# Designing a minibinder for a SUKH-3 immunity protein

The surface this binder covers is rich in glutamate and aspartate, spread across helices, strands and loops, with a small hydrophobic patch among them. It belongs to the SUKH-3 immunity protein of a toxin-antitoxin system.

Target sequence: MTDDYSPETRRALDDAGWTPGRQVDITNLRHWLESSGFKVSEAAERFLPEFVGLVFNISGTGITCARTPFEFNPYLAEGEDDRFNEWGEEIGDILTPLGELENGLFFLGITGSGEVCLVETWVASFGAGKEALENLVRGVRPVVIRK

Starting design, a 94-residue minibinder: SKKERLRELLKKMIRLLEWIASESPGVDKEEAEKMYARGVAVLENIDKMSDEEILEFLKELLEYLREIAKLAPRRKFFEGKVKKAEEEYESIRS

Computed backbone of the complex, before any changes:
Amino acid sequence: MTDDYSPETRRALDDAGWTPGRQVDITNLRHWLESSGFKVSEAAERFLPEFVGLVFNISGTGITCARTPFEFNPYLAEGEDDRFNEWGEEIGDILTPLGELENGLFFLGITGSGEVCLVETWVASFGAGKEALENLVRGVRPVVIRK
Amino acid sequence: SKKERLRELLKKMIRLLEWIASESPGVDKEEAEKMYARGVAVLENIDKMSDEEILEFLKELLEYLREIAKLAPRRKFFEGKVKKAEEEYESIRS
């Protein structure tokens, strides 16, 4: 499969340690997520092996908002299973934690349909797959799904 | 490290503040926004602060969280969340 990320996003991925075909063993993480009360969707099972462990130390002006640091580390959501599960029920889809955005002020999650979302006292989507990475790296404001 | 534990606890408490405030019409929004901003400022400067300075702020933030949790429609739920944060605070302090 070809990698067709924009040059800016590909540079951020490279700087974070991403390579085409990256797959990290998530057996322990999956067990931890389930034992901690989170629901793990098939979309999360596909996303996490590629991206977990990556830290993006980006900054500066973005397309529609500032580019801010983010990282993929679901362990950062420890103790927040009720927040994610309540939102999952509200939006009608499984919501699995992915990490944090903006120095830990916001959670990142992924829906069962594959949408990468900001998860706080509202939920907003960055899109799915490569589009989500593009929007996170390049500073595109996510679209509010639910308040 | 102790500093990393303090950082993670501060993040949890800032997020809990916003969660309580978002559900609670009785919380003074201007007051909550000021405490939130203070929390963010501590988080941004945490590496320049002593552990004792951070603990002192967290104690103040805990007191505020207890106060606003009483105003929440889901009071018992949020008081439980605040109690867990207090237990973690005491664990780091000891």

Every structure and outcome here is computed, and none comes from measurement. Each trial mutates the best design so far.

## Helix 1 and the binder's charged contacts

Trial 1. Binder Ser22, in helix 1, rests against target Thr121. How does Ser22Thr stack up against the starting design on predicted binding?

Result: Roughly level, so Ser22 stays. Threonine makes the same contact, and its extra methyl group appears to add little.

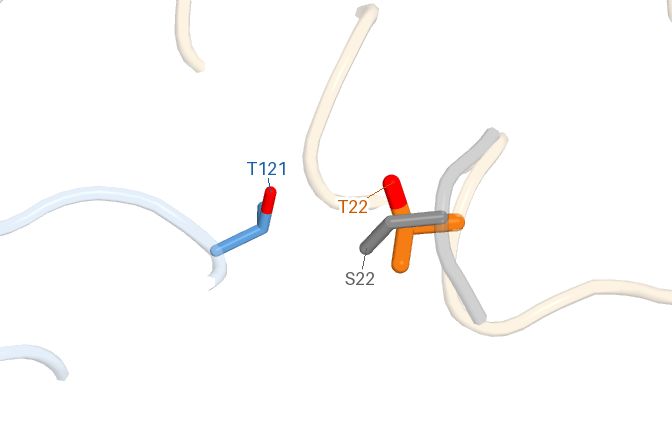
Ser22Thr beside target Thr121, with the old side chain gray, the new one orange and target residues blue. Only one of the repeated predictions is pictured each time, with dashes for its possible hydrogen bonds; the description keeps to bonds found in a majority of the models.

Trial 2. Binder Arg15, in helix 1, forms a salt bridge with target Glu100, hydrogen-bonds to the Gly104 backbone and lies against Phe107. Is Arg15Asn predicted to outperform the starting design?

Result: No, it underperforms badly. The variant cannot be placed reliably on the target, probably because short, neutral asparagine replaces neither arginine's reach nor its charge.

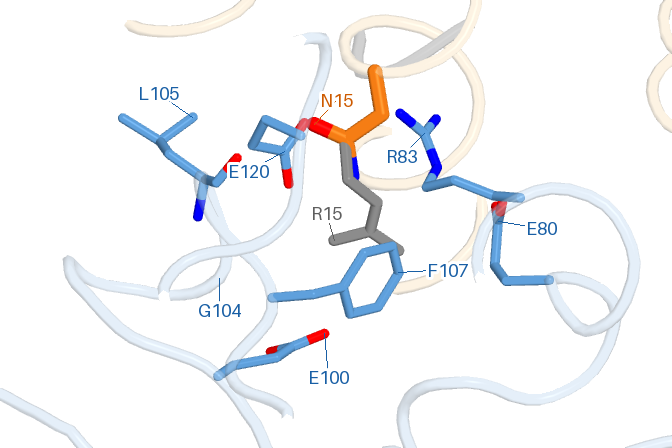
Arg15Asn, overlaid on the earlier pose, with target Glu100, Gly104 and Phe107.

Trial 3. Binder Lys11 pairs with target Glu100 and touches Gly104, binder Ile14 grazes Leu105, and the binder's loop residue Arg74 pairs with Glu86. Is Lys11Pro with Ile14Val and Arg74Gln a better, worse or equivalent predicted binder?

Result: Much worse, with no dependable binding position. Lost salt bridges and a proline within helix 1 are plausible causes, but their effects cannot be separated.

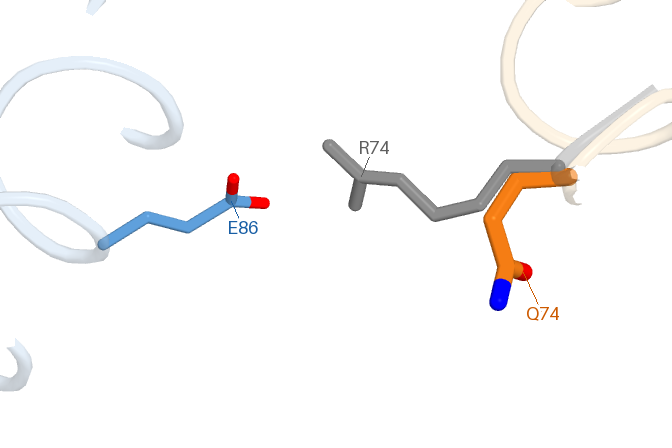
Arg74Gln, overlaid on the earlier pose, with target Glu86.

Trial 4. Binder Lys81, in helix 4, forms a salt bridge with target Asp82 and hydrogen-bonds to the Gly79 backbone. Does Lys81Asn gain or lose predicted affinity?

Result: It loses a great deal, and its placement becomes uncertain. A long, positive side chain seems important opposite Asp82.

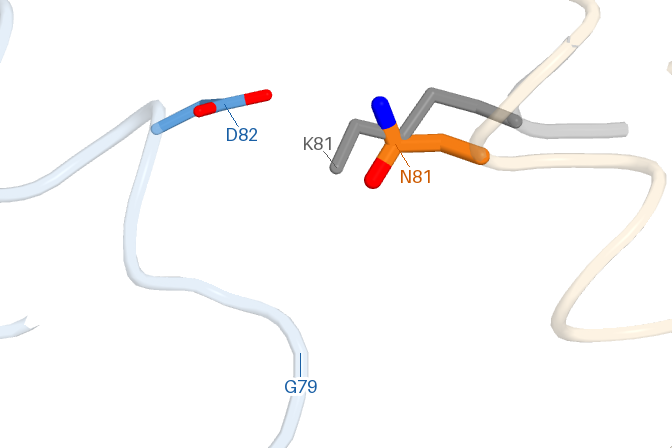
Lys81Asn with target Gly79 and Asp82.

Trial 5. Ser22Arg changes the binder serine that touches target Thr121. How does its modelled binding compare with the best design so far?

Result: Far behind, with no clear docking arrangement. Since threonine is tolerated here, arginine may be too bulky, though no contacts establish this.

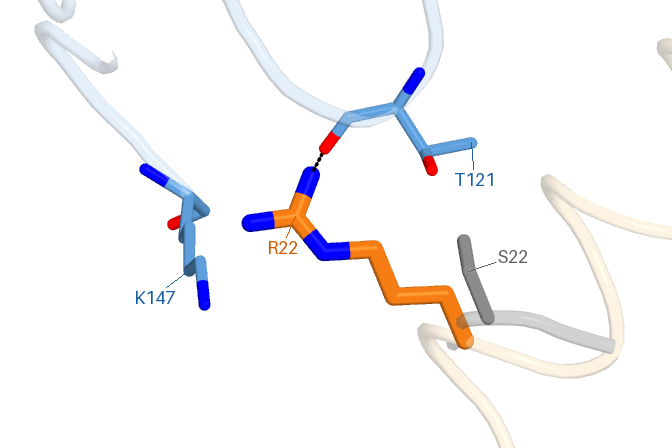
Ser22Arg with target Thr121 and Lys147.

Trial 6. In helix 1, Lys12 brushes target Glu78, Arg15 engages target Glu100, Gly104 and Phe107, and Ser22 meets target Thr121. Are Lys12His, Arg15Tyr and Ser22Leu together expected to improve binding?

Result: No, the variant underperforms by a wide margin and has no reliable placement. Losing Arg15 could suffice, as trial 2 suggests, but the other mutations may contribute.

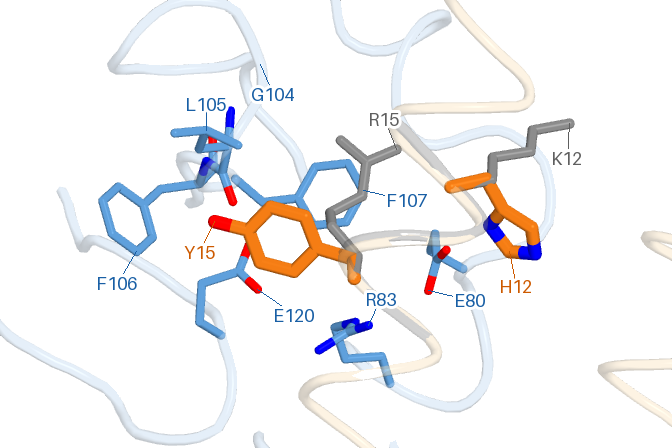
Arg15Tyr and Lys12His, overlaid on the earlier pose, with target Glu80, Gly104 and Phe107.

Trial 7. Binder Lys11 and Lys81 pair with target Glu100 and Asp82 respectively, while binder Glu18 touches Thr121 near Glu120. Do Lys11Gln, Glu18Met and Lys81Glu make a better, worse or equivalent predicted binder?

Result: A much worse one, whose position is unresolved. Removing both lysines and setting an acid opposite Asp82 probably spoils the charge match, obscuring any effect of Met18.

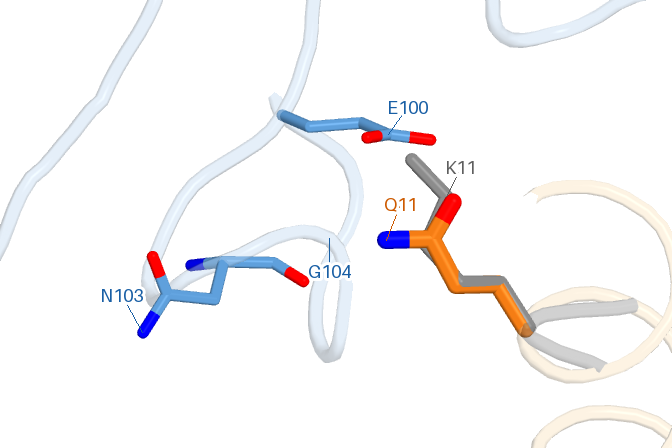
Lys11Gln, overlaid on the earlier pose, with target Glu100, Asn103 and Gly104.

Trial 8. Binder Glu18, in helix 1, leans on target Thr121 and lies close to Glu120. Does Glu18Gln gain or lose predicted affinity?

Result: It gains a great deal and is carried forward. Gln18 only skims Glu120 and Thr121, and binder Lys81 loses its hydrogen bond to target Gly79. The benefit probably comes from relieving repulsion, since glutamine keeps glutamate's size without its negative charge.

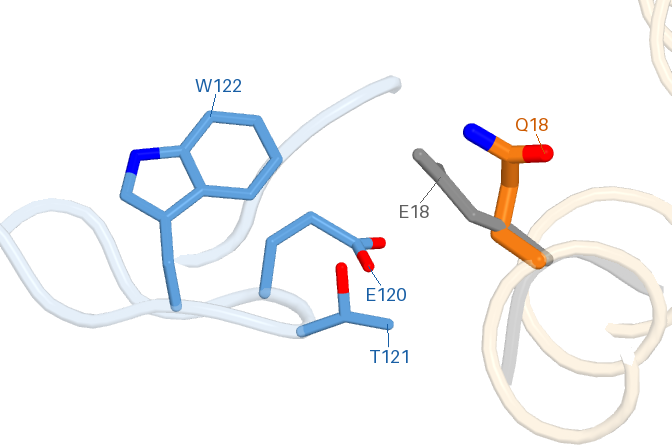
Glu18Gln with target Glu120, Thr121 and Trp122.

## The target's acidic helix and Leu105 patch

Trial 9. With Gln18 in place, binder Lys81 retains its salt bridge to target Asp82. Where does Lys81Asn now stand against the best design so far on predicted binding?

Result: Far behind, again without a trustworthy placement. The salt bridge appears to matter even without the backbone hydrogen bond.

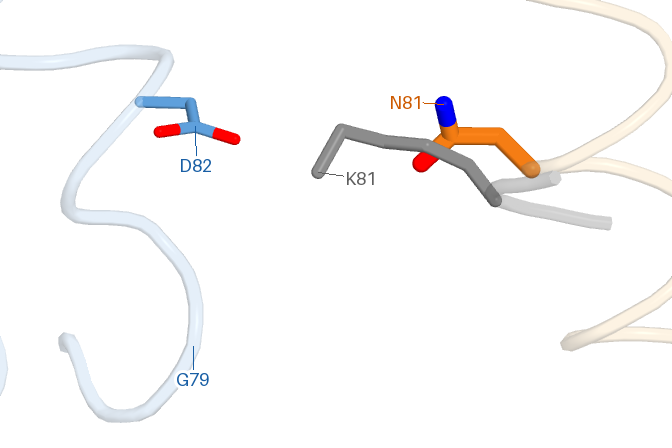
Lys81Asn beside target Gly79 and Asp82.

Trial 10. Binder Lys12 grazes target Glu78. In helix 2, Tyr36 and Leu43 lightly touch target Leu105, with Leu43 also brushing Asn103. Is Lys12His with Tyr36Asn and Leu43Asn predicted to outperform the best design so far?

Result: No, it falls far short. Binder His12 hydrogen-bonds to target Glu80 and binder Ile14 settles against Leu105, but Asn36 has no lasting contact and Asn43 only faint ones. Polar replacements may suit the hydrophobic patch poorly, and losing Lys12's charge may also cost something.

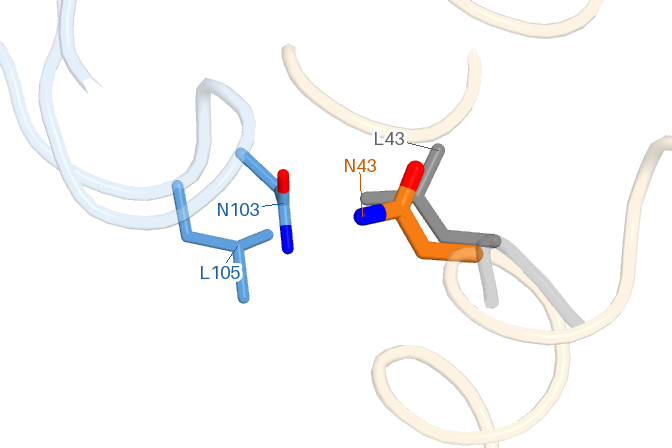
Leu43Asn with target Asn103 and Leu105.

Trial 11. From its loop, binder Arg74 forms a salt bridge with target Glu86. Is Arg74Met expected to bind better, worse or equivalently?

Result: Much worse, and no convincing complex emerges. Methionine is long but neutral, which points to a need for charge.

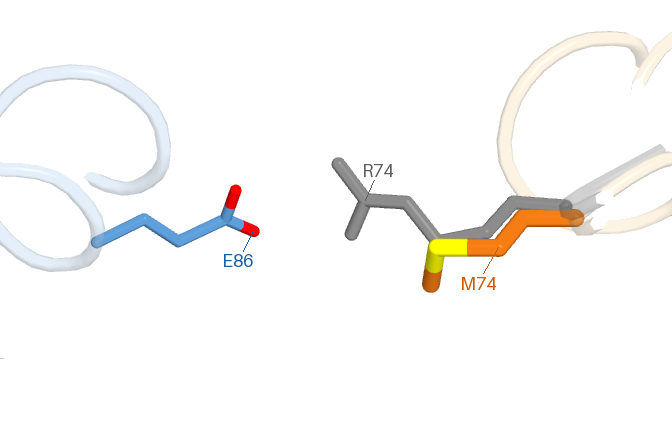
Arg74Met, overlaid on the earlier pose, with target Glu86.

Trial 12. Arg74Lys puts a different positive residue in place of the binder's partner for target Glu86. Does computed affinity rise or fall?

Result: It falls sharply, and the placement is again doubtful. Charge alone seems insufficient. Arginine's longer reach and broad hydrogen-bonding tip could explain why neither lysine nor methionine replaces it.

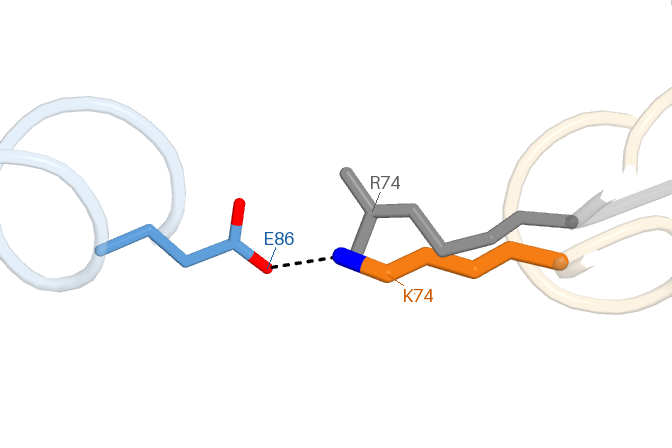
Arg74Lys with target Glu86.

## Across helices 1, 2 and 4

Trial 13. Binder Glu8, in helix 1, lies near target Glu100, while Glu44 in helix 2 and Glu88 in helix 4 make no consistent target contact. How do Glu8Gln, Glu44Tyr and Glu88Arg together compare with the best design so far on predicted binding?

Result: Ahead, and all three join Gln18. Binder Tyr44 hydrogen-bonds to target Glu102 and lies against Asn103, and binder Leu43 closes onto Leu105. Gln8 grazes target Leu76, and Arg88 grazes target Glu78. Both the new contacts and the reduced negative charge could help, so no single mutation earns the credit.

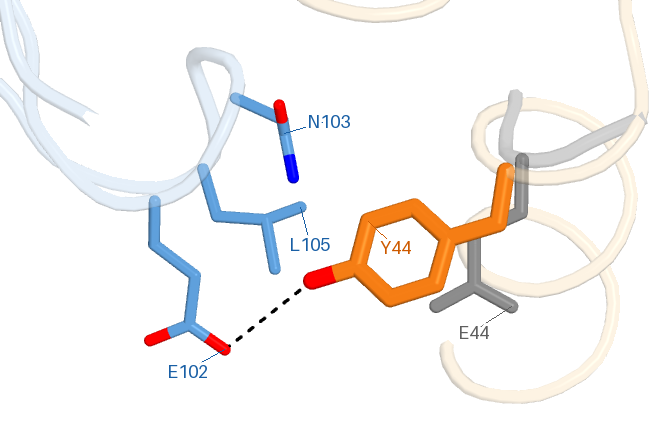
Glu44Tyr with target Glu102, Asn103 and Leu105.

Trial 14. Binder Ile14 brushes target Leu105, Val40 in helix 2 presses against the same leucine, and binder Trp19 lies on target Arg83. Are Ile14Val, Trp19Tyr and Val40Phe together predicted to improve binding?

Result: No, the variant underperforms heavily. Those contacts persist and Tyr19 adds a hydrogen bond to target Glu86, while binder Tyr44 loses its packing against Asn103. The contacts do not readily explain so large a loss.

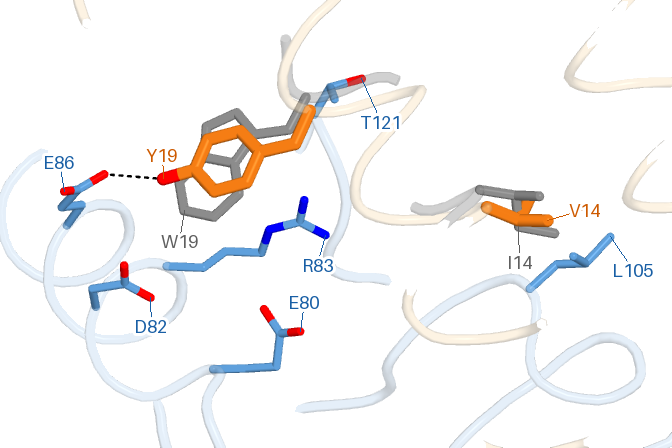
Trp19Tyr and Ile14Val with target Arg83, Glu86 and Leu105.

Trial 15. Binder Phe77, in helix 4, sits against target Asp82. Is Phe77Lys a better, worse or equivalent predicted binder?

Result: Better, and the mutation is kept. Lys77 forms salt bridges with target Asp82 and Glu86. A flexible positive side chain likely suits this acidic helix more than a nonpolar ring does.

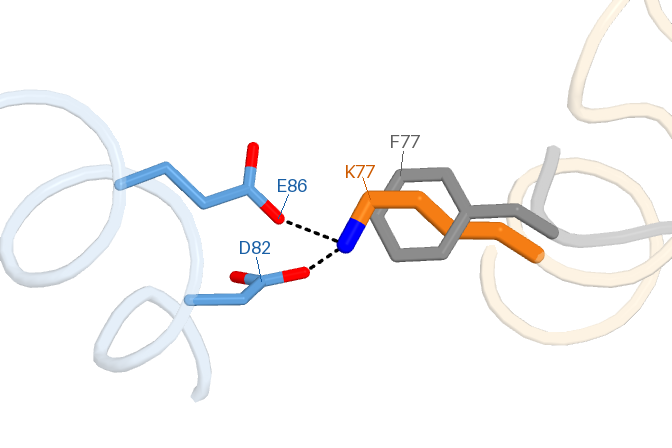
Phe77Lys with target Asp82 and Glu86.

Trial 16. Binder Arg15 engages target Glu100, Gly104 and Phe107, binder Tyr36 skims Leu105, and binder Arg74 pairs with Glu86. Does combining Arg15Phe, Tyr36Trp and Arg74Lys gain or lose predicted affinity?

Result: It loses a great deal. Phe15 nestles against target Glu80, Arg83, Phe107 and Glu120 but lacks arginine's polar bonds. Trp36 has no stable contact, and Lys74 scarcely reaches Glu86. Binder Lys12 gains bonds to target Glu80 and the Leu76 backbone, while binder Trp19 and Lys77 lose their hold on Asp82. Given trials 2 and 12, the missing arginines are the likeliest cause.

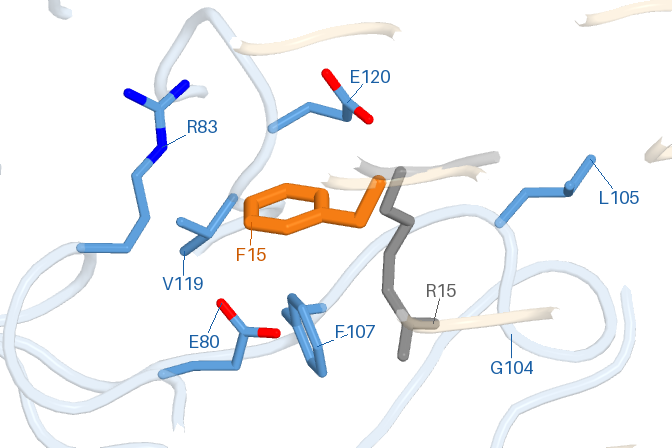
Arg15Phe with target Glu80, Arg83, Phe107 and Glu120.

## The whole interface

The best design overall comes from trial 15 and carries Glu8Gln, Glu18Gln, Glu44Tyr, Phe77Lys and Glu88Arg. It is predicted to bind far better than the start, and its interface is modelled with confidence.

Final sequence: SKKERLRQLLKKMIRLLQWIASESPGVDKEEAEKMYARGVAVLYNIDKMSDEEILEFLKELLEYLREIAKLAPRRKKFEGKVKKAEERYESIRS

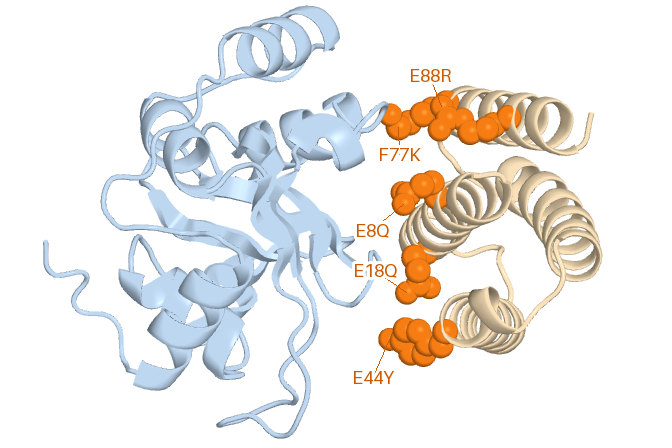
The final complex, with the target pale blue, the binder pale orange and the changed side chains as orange spheres.

The predictions favor long, positive side chains facing the target's acids: binder Lys11 and Arg15 at Glu100, Arg74 at Glu86, Lys81 at Asp82, and Lys77 spanning Asp82 and Glu86. Single mutations support each of these except Lys11, and position 74 prefers arginine even to lysine. They also favor neutral glutamine over glutamate at position 18, and possibly at position 8.

Around these charges, the favored design keeps binder Val40 and Leu43 against target Leu105, Trp19 against target Asp82 and Arg83, and Tyr44 beside target Glu102 and Asn103, although these positions are tested only in combinations. Position 22 appears to suit a small side chain. The predictions argue against placing acid beside acid, shortening or neutralizing the salt-bridging residues, and assuming that an added contact means tighter binding.